Biochemist: The target is a transcriptional regulator DauR-like HTH domain-containing protein from Dermacoccaceae, possibly just one domain of it.

Target sequence: MSESSSRLEDALSELLERVGGVVVSDPQPDDVPITFDGSTIHVRVPAAEHDLSDGLSRLIQSVETELGAPLSSLPRAQKQHAVRLLEERGAFEMRRSAETVAEAMNLSRFTIYNYLNRMRESS

Starting minibinder: MSEEEERDRELRRVKGKMVDLLFRAADRRIRRNPELFDPEAVARSLRRLARRGFRRFVRILRR

Structural biologist: Every structure and binding outcome here is predicted, not measured.

Biochemist: The first step makes R28->L and D38->P in the binder. R28 contacts target V45, P46 and A47; D38 shares a backbone hydrogen bond with target E93. Is this variant a poorer predicted binder?

Structural biologist: Yes, poorer. The pose shifts, L28 only grazes target A48, and P38 has no lasting contact. Proline lacks a backbone NH, which may matter, though either change could be responsible.

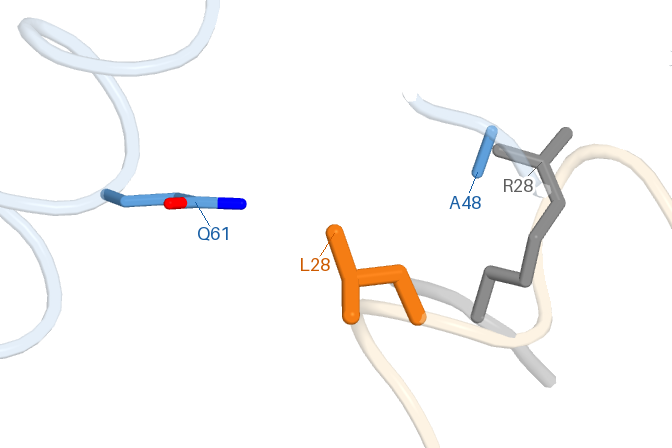
R28->L near target A48 and Q61, with the old binder overlaid on the new pose; old side chains are gray, new ones orange and target residues blue. Dashes in these pictures mark polar contacts in a single prediction; some don't hold up in repeat predictions, and the text doesn't count them.

Biochemist: Next, V14->A and R24->K. Binder V14 rests against target I34 and F36; R24 contacts target V32 and forms a salt bridge with D30. Do these weaken the modelled interaction?

Structural biologist: No, it is essentially unaffected. A14 just brushes target I34, while K24 loses the salt bridge but still hydrogen-bonds to the D30 backbone. The lost contacts seem dispensable.

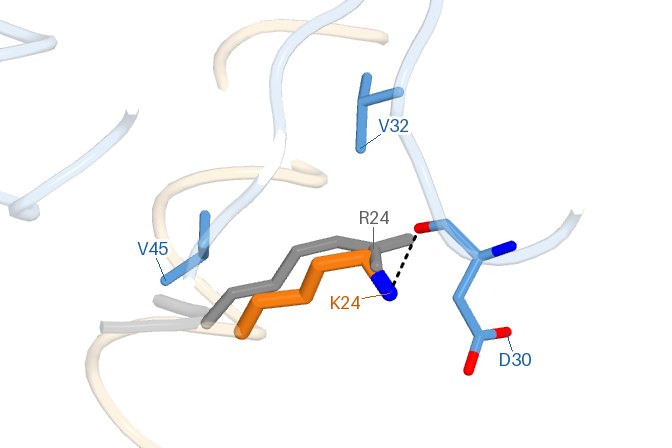
R24->K with target D30, V32 and V45.

Biochemist: If the binder carries V14->I and F37->I, does predicted binding strengthen? Its loop residue F37 lies against target E93 and M94.

Structural biologist: No, it weakens greatly. I37 keeps only a backbone bond to target R95, and I14 touches F36 but not I34. Losing the ring may strip useful packing, although the larger residue at 14 could also hurt.

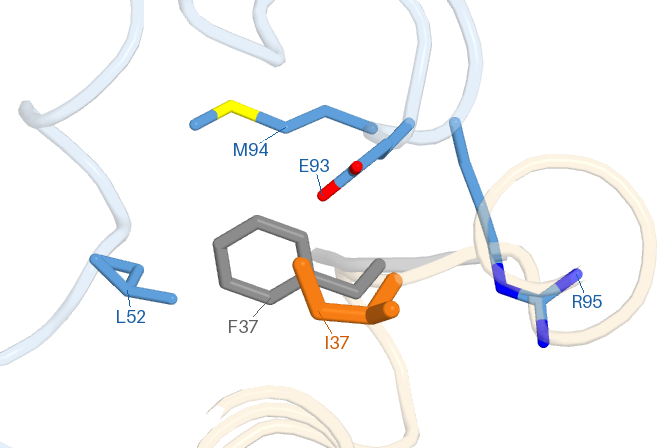
F37->I with target L52, E93, M94 and R95.

Biochemist: Should L21->T and L61->N go into affinity maturation? Binder L21 meets target strand residues V32 and V43; L61 meets target R7, A11 and F36.

Structural biologist: No, they seem to undermine predicted binding severely, and no reliable pose emerges. Both put polar groups against largely nonpolar surfaces, a plausible cause.

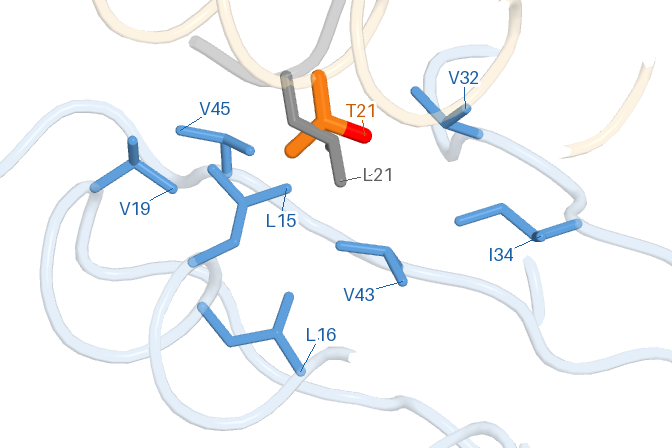
L21->T near target L15, V19, V32 and V43.

Biochemist: Then L21->Q and D38->N, at the binder's contacts with target V32 and V43 and with the E93 backbone. Predicted gain, loss or neutral?

Structural biologist: A large loss, again without a trustworthy pose. Both steps that make position 21 polar fare badly, suggesting it needs a hydrophobic side chain, though neither isolates it.

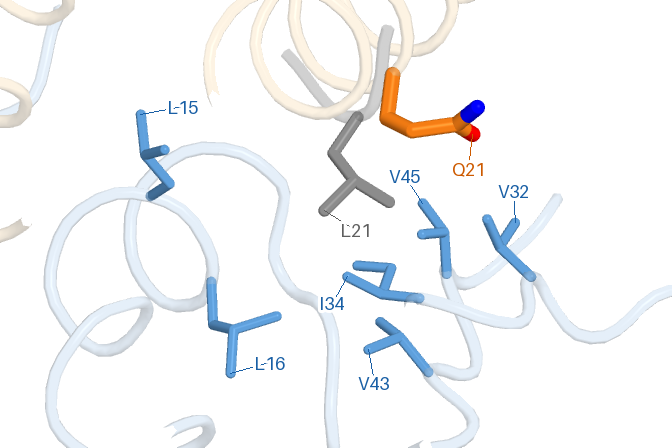
L21->Q near target L15, V32, I34 and V43.

Biochemist: Is a variant with F37->K and F57->I a poorer predicted binder? F37 covers target E93 and M94, and F57, in the binder's second helix, contacts target L8, A11, L12 and F36.

Structural biologist: Yes, much poorer. I57 reaches only target A11 and L12. K37 bonds to the E93 backbone, but its neighbours lose their backbone pairing with the target. Both rings probably supply packing that these replacements cannot.

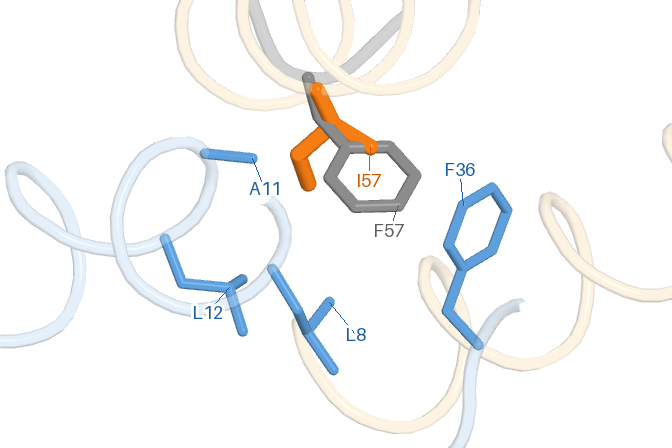
F57->I with target L8, A11, L12 and F36.

Biochemist: Do F37->Y, L46->S and G53->S weaken the modelled interaction? Of these binder residues, only F37 has steady contacts, with target E93, M94 and R95.

Structural biologist: No, it tightens, and this becomes the parent. Y37 keeps those contacts, S53 now touches target L15, and S46 stays off the interface. Keeping the ring while filling space at 53 may help, but the credit cannot be divided.

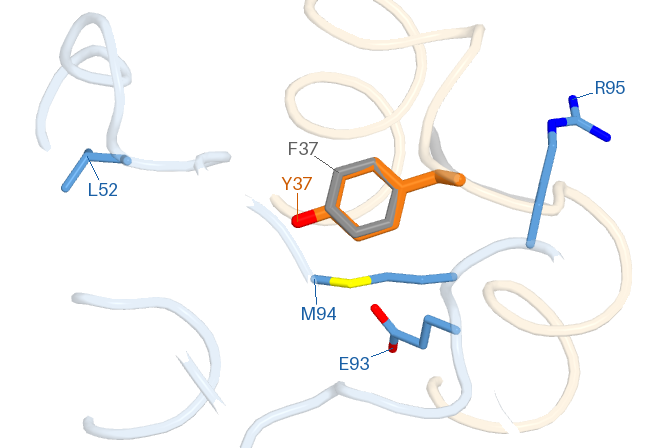
F37->Y with target L52, E93, M94 and R95.

Biochemist: Would E10->D, L22->F and R55->Y strengthen predicted binding? Binder E10 contacts target F36 and the D37 backbone, L22 meets target L15 and V19, and R55 bonds to the target S123 backbone.

Structural biologist: No, it stays about the same. D10 preserves its contacts, F22 adds target R18, and Y55 loses touch. Position 22 apparently has room for a larger hydrophobic group.

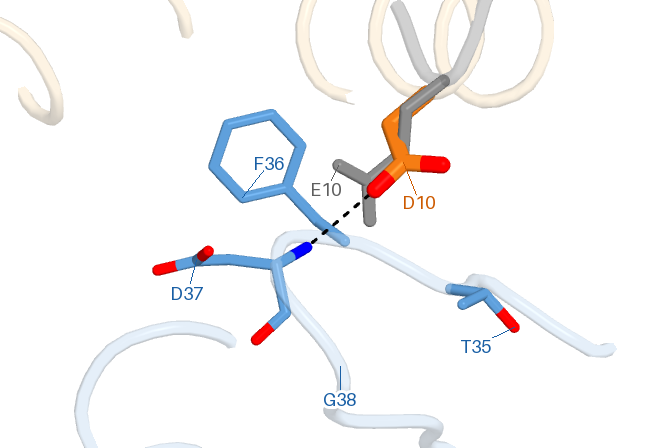
E10->D with target T35, F36, D37 and G38.

Biochemist: Should M18->G and L49->F go forward? Binder M18 sits against target L12 and L15, and L49 against target E14 and R18.

Structural biologist: No, predicted binding falls sharply. G18 only skims the target's V32 to I34 strand, while F49 adds target L15. Glycine removes hydrophobic packing and can destabilize a helix, so I suspect it, without excluding F49.

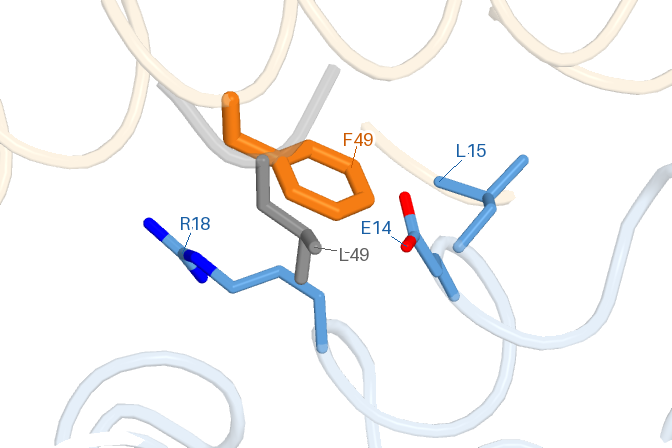
L49->F with target E14, L15 and R18.

Biochemist: How would you label L36->Y, R48->Q and R55->H? Binder L36 touches target G55 and M94, R48 pairs with target E87 beside R120, and R55 bonds to target S123.

Structural biologist: Neutral in the prediction. Y36 retains target M94 and its backbone bond to R95, Q48 hydrogen-bonds to target E87, and H55 makes no steady contact. The salt bridge looks replaceable.

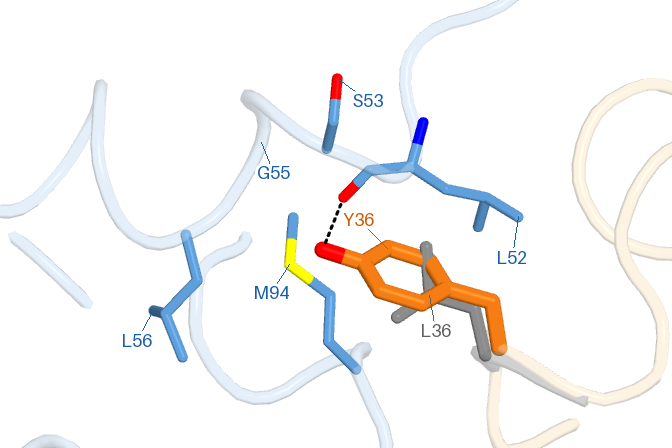
L36->Y with target L52, S53, G55 and M94.

Biochemist: Do E10->P and L61->M make a poorer predicted binder? E10 contacts target F36 and D37; L61 contacts target R7, A11 and F36.

Structural biologist: No, an equivalent one. P10 still touches target F36 but drops the D37 hydrogen bond. M61 keeps all of leucine's partners, as suits a similarly hydrophobic residue.

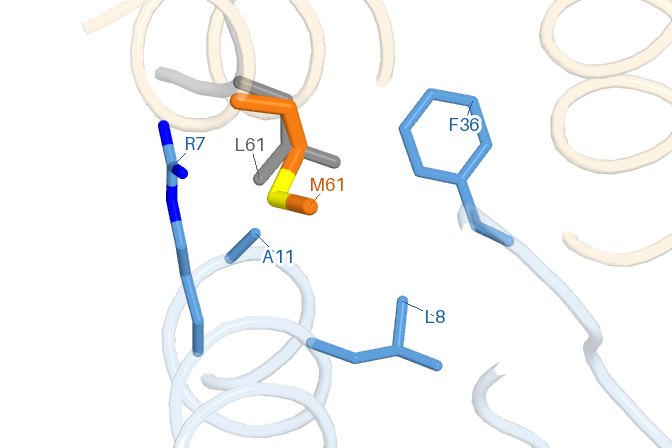
L61->M with target R7, L8, A11 and F36.

Biochemist: Do E35->S and R52->E weaken the modelled interaction? Binder E35 bonds through its backbone to target R95; R52 forms a salt bridge with target E14.

Structural biologist: No, it hardly moves. S35 keeps the backbone bond, and E52 pairs with target R18 and bonds to S123. With both charges nearby on the target, either sign can apparently find a partner.

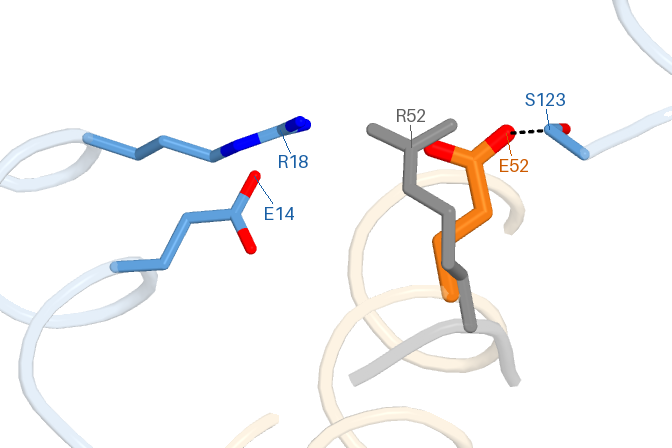
R52->E with target E14, R18 and S123.

Biochemist: With L21->W, L49->D and F57->Y, does predicted binding strengthen? Binder L21 meets target V32 and V43, L49 meets target E14 and R18, and F57 meets target L8, A11, L12 and F36.

Structural biologist: No, it weakens greatly. W21 touches more, adding target L15, V19 and V45, but D49 scarcely reaches R18, and binder E10, L11 and Y57 all lose target F36. The added bulk may unseat the helices, though no single change is isolated.

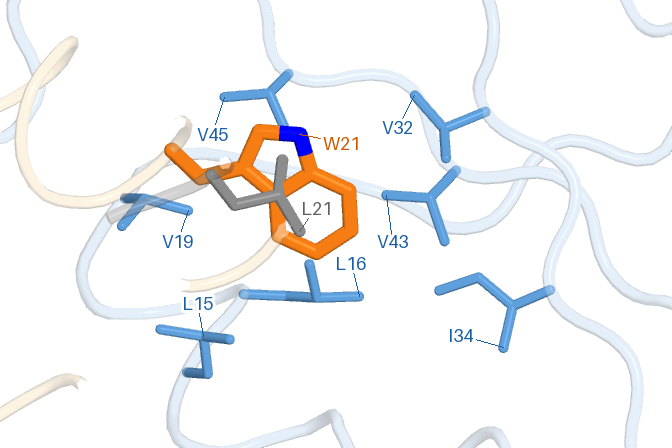
L21->W with target L15, V19, V32, V43 and V45.

Biochemist: Should L22->N and P34->E go into maturation? Binder L22 lies against target L15 and V19; P34 bonds through its backbone to target R95.

Structural biologist: No, they seem to reduce predicted binding. E34 keeps that bond, but N22 hardly reaches its partners. A polar amide probably suits this nonpolar patch less than leucine or phenylalanine.

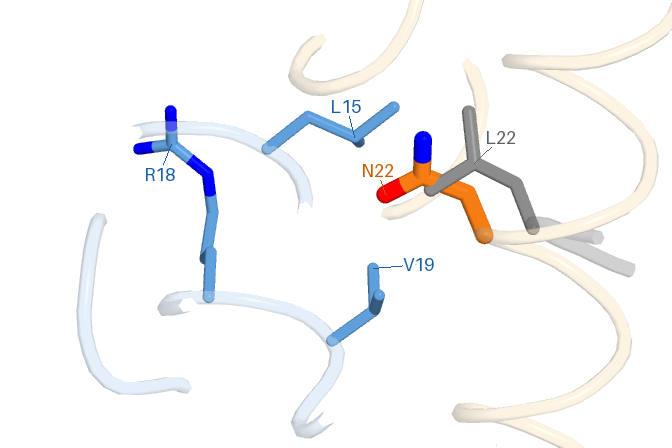
L22->N with target L15, R18 and V19.

Biochemist: Label R28->I, R48->W and L49->E. Binder R28 contacts target V45, R48 contacts target E87 and R120, and L49 contacts target E14 and R18.

Structural biologist: Predicted neutral. I28 moves to target A47 and H50, W48 lies against E87 and R120 and bonds to S123, and E49 retains R18. New packing may offset the lost polar bonds. Position 49 evidently can accept an acid, at least in this company.

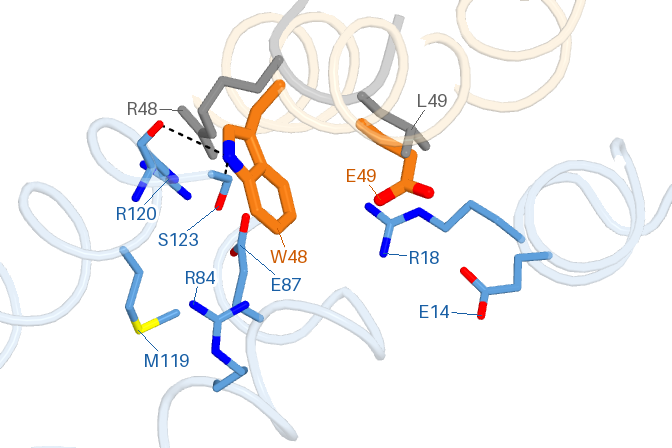
R48->W and L49->E with target E14, R18, E87, R120 and S123.

Biochemist: Is the R32->A and L36->V variant a poorer predicted binder? R32 contacts target A48; L36 contacts target G55, M94 and R95.

Structural biologist: No, a better one, and it becomes the parent. A32 touches target A48 and H50, V36 keeps M94 and R95, and binder N33 gains hydrogen bonds to the target's E49 and D51 backbone. Smaller side chains may let the two loops settle closer.

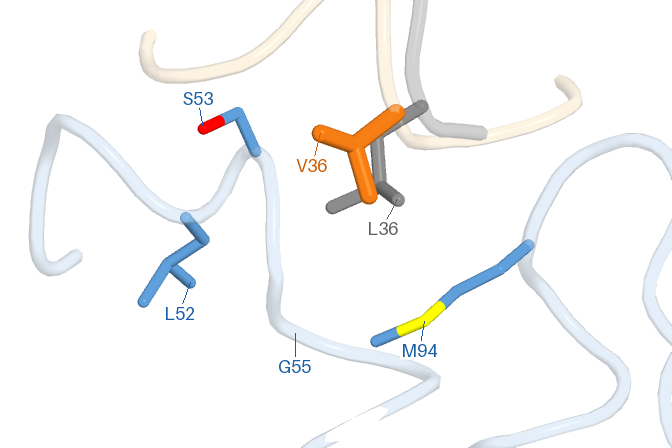
L36->V with target L52, S53, G55 and M94.

Biochemist: Do P34->E and L61->Q weaken the modelled interaction? Binder P34 bonds to target R95, and L61 touches target R7, A11 and F36.

Structural biologist: No, it is essentially unchanged. E34 keeps its backbone bond, and Q61 retains only target F36. That tolerance points toward L22->N and L21->T as the causes of the earlier losses, although the parent differs.

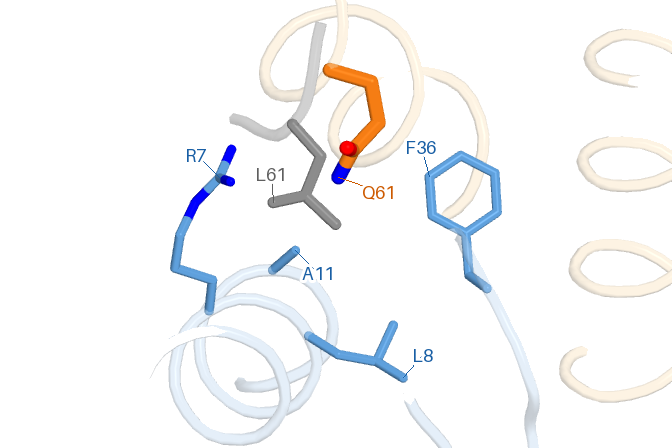
L61->Q with target R7, L8, A11 and F36.

Biochemist: Would D20->R and R28->L strengthen predicted binding? Binder D20 just grazes target V32; R28 bonds to the backbone of target V45 and P46.

Structural biologist: Yes, and this becomes the parent. R20 rests on target V32 and binder R24 gains target V45, while L28 makes only glancing contact. Extra packing and a more positive charge at 20 may suit this acidic target. R28->L also appeared in the first step's loss, so either D38->P hurt there or context matters.

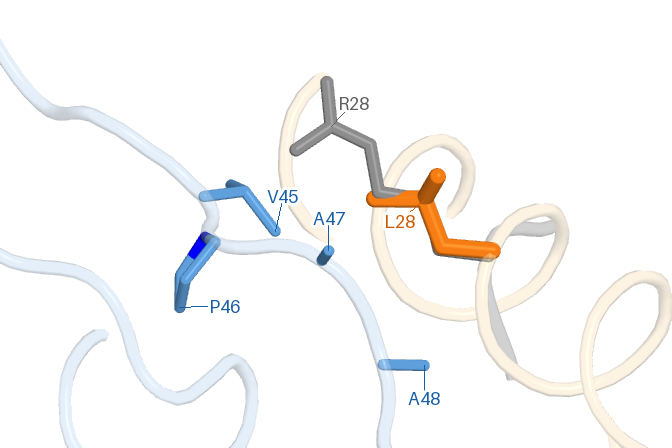
R28->L with target V45, P46, A47 and A48.

Biochemist: Should K17->S, E35->S and Y37->L go forward? Binder K17 contacts target V32, P33 and I34, E35 bonds to target R95, and Y37 covers target E93 and M94.

Structural biologist: No, predicted binding drops. S17 loses target V32, S35 barely reaches R95, and L37 trades M94 for L52. E35->S was tolerated before, so the shorter residue at 17 or the missing ring at 37 is the likelier cause.

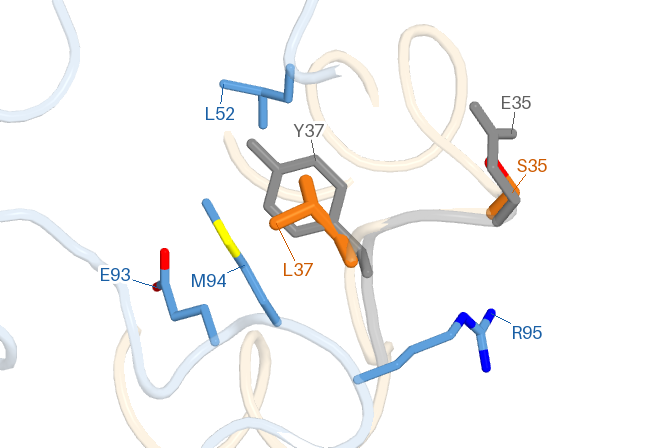
Y37->L and E35->S with target L52, E93, M94 and R95.

Biochemist: Which design comes out best?

Structural biologist: The one carrying D20->R, R28->L, R32->A, L36->V, F37->Y, L46->S and G53->S. It is predicted to bind far better than the start, with a confidently modelled interface.

Final sequence: MSEEEERDRELRRVKGKMVRLLFRAADLRIRANPEVYDPEAVARSSRRLARRSFRRFVRILRR

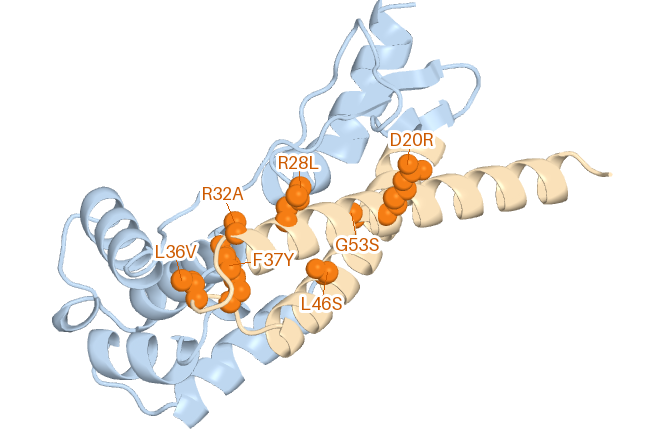
The whole final complex, with the target pale blue, the binder pale orange and side chains that differ from the start as orange spheres.

Biochemist: So what does this target want from a binder?

Structural biologist: The predictions favor a hydrophobic core of binder M18, L21, L22 and F57 against target L8, A11, L12, L15, V19, V32, F36 and V43. Leucine looks best at 21 and phenylalanine at 57, while 22 accepts either. In the binder's loop, they favor an aromatic residue at 37 over target E93 and M94, with backbone bonds from 36 and 38 to target R95 and E93. Small residues at 32 and 36, serine at 53 and arginine at 20 all accompany predicted gains.

Binder positions 10, 34, 48, 52 and 55 look forgiving, and 61 takes methionine or glutamine. The predictions argue against polar residues at 21 or 22, tryptophan at 21, glycine at 18, losing the ring at 37, and replacing F57 or D38. Since these changes all came in combinations, each individual preference remains an inference.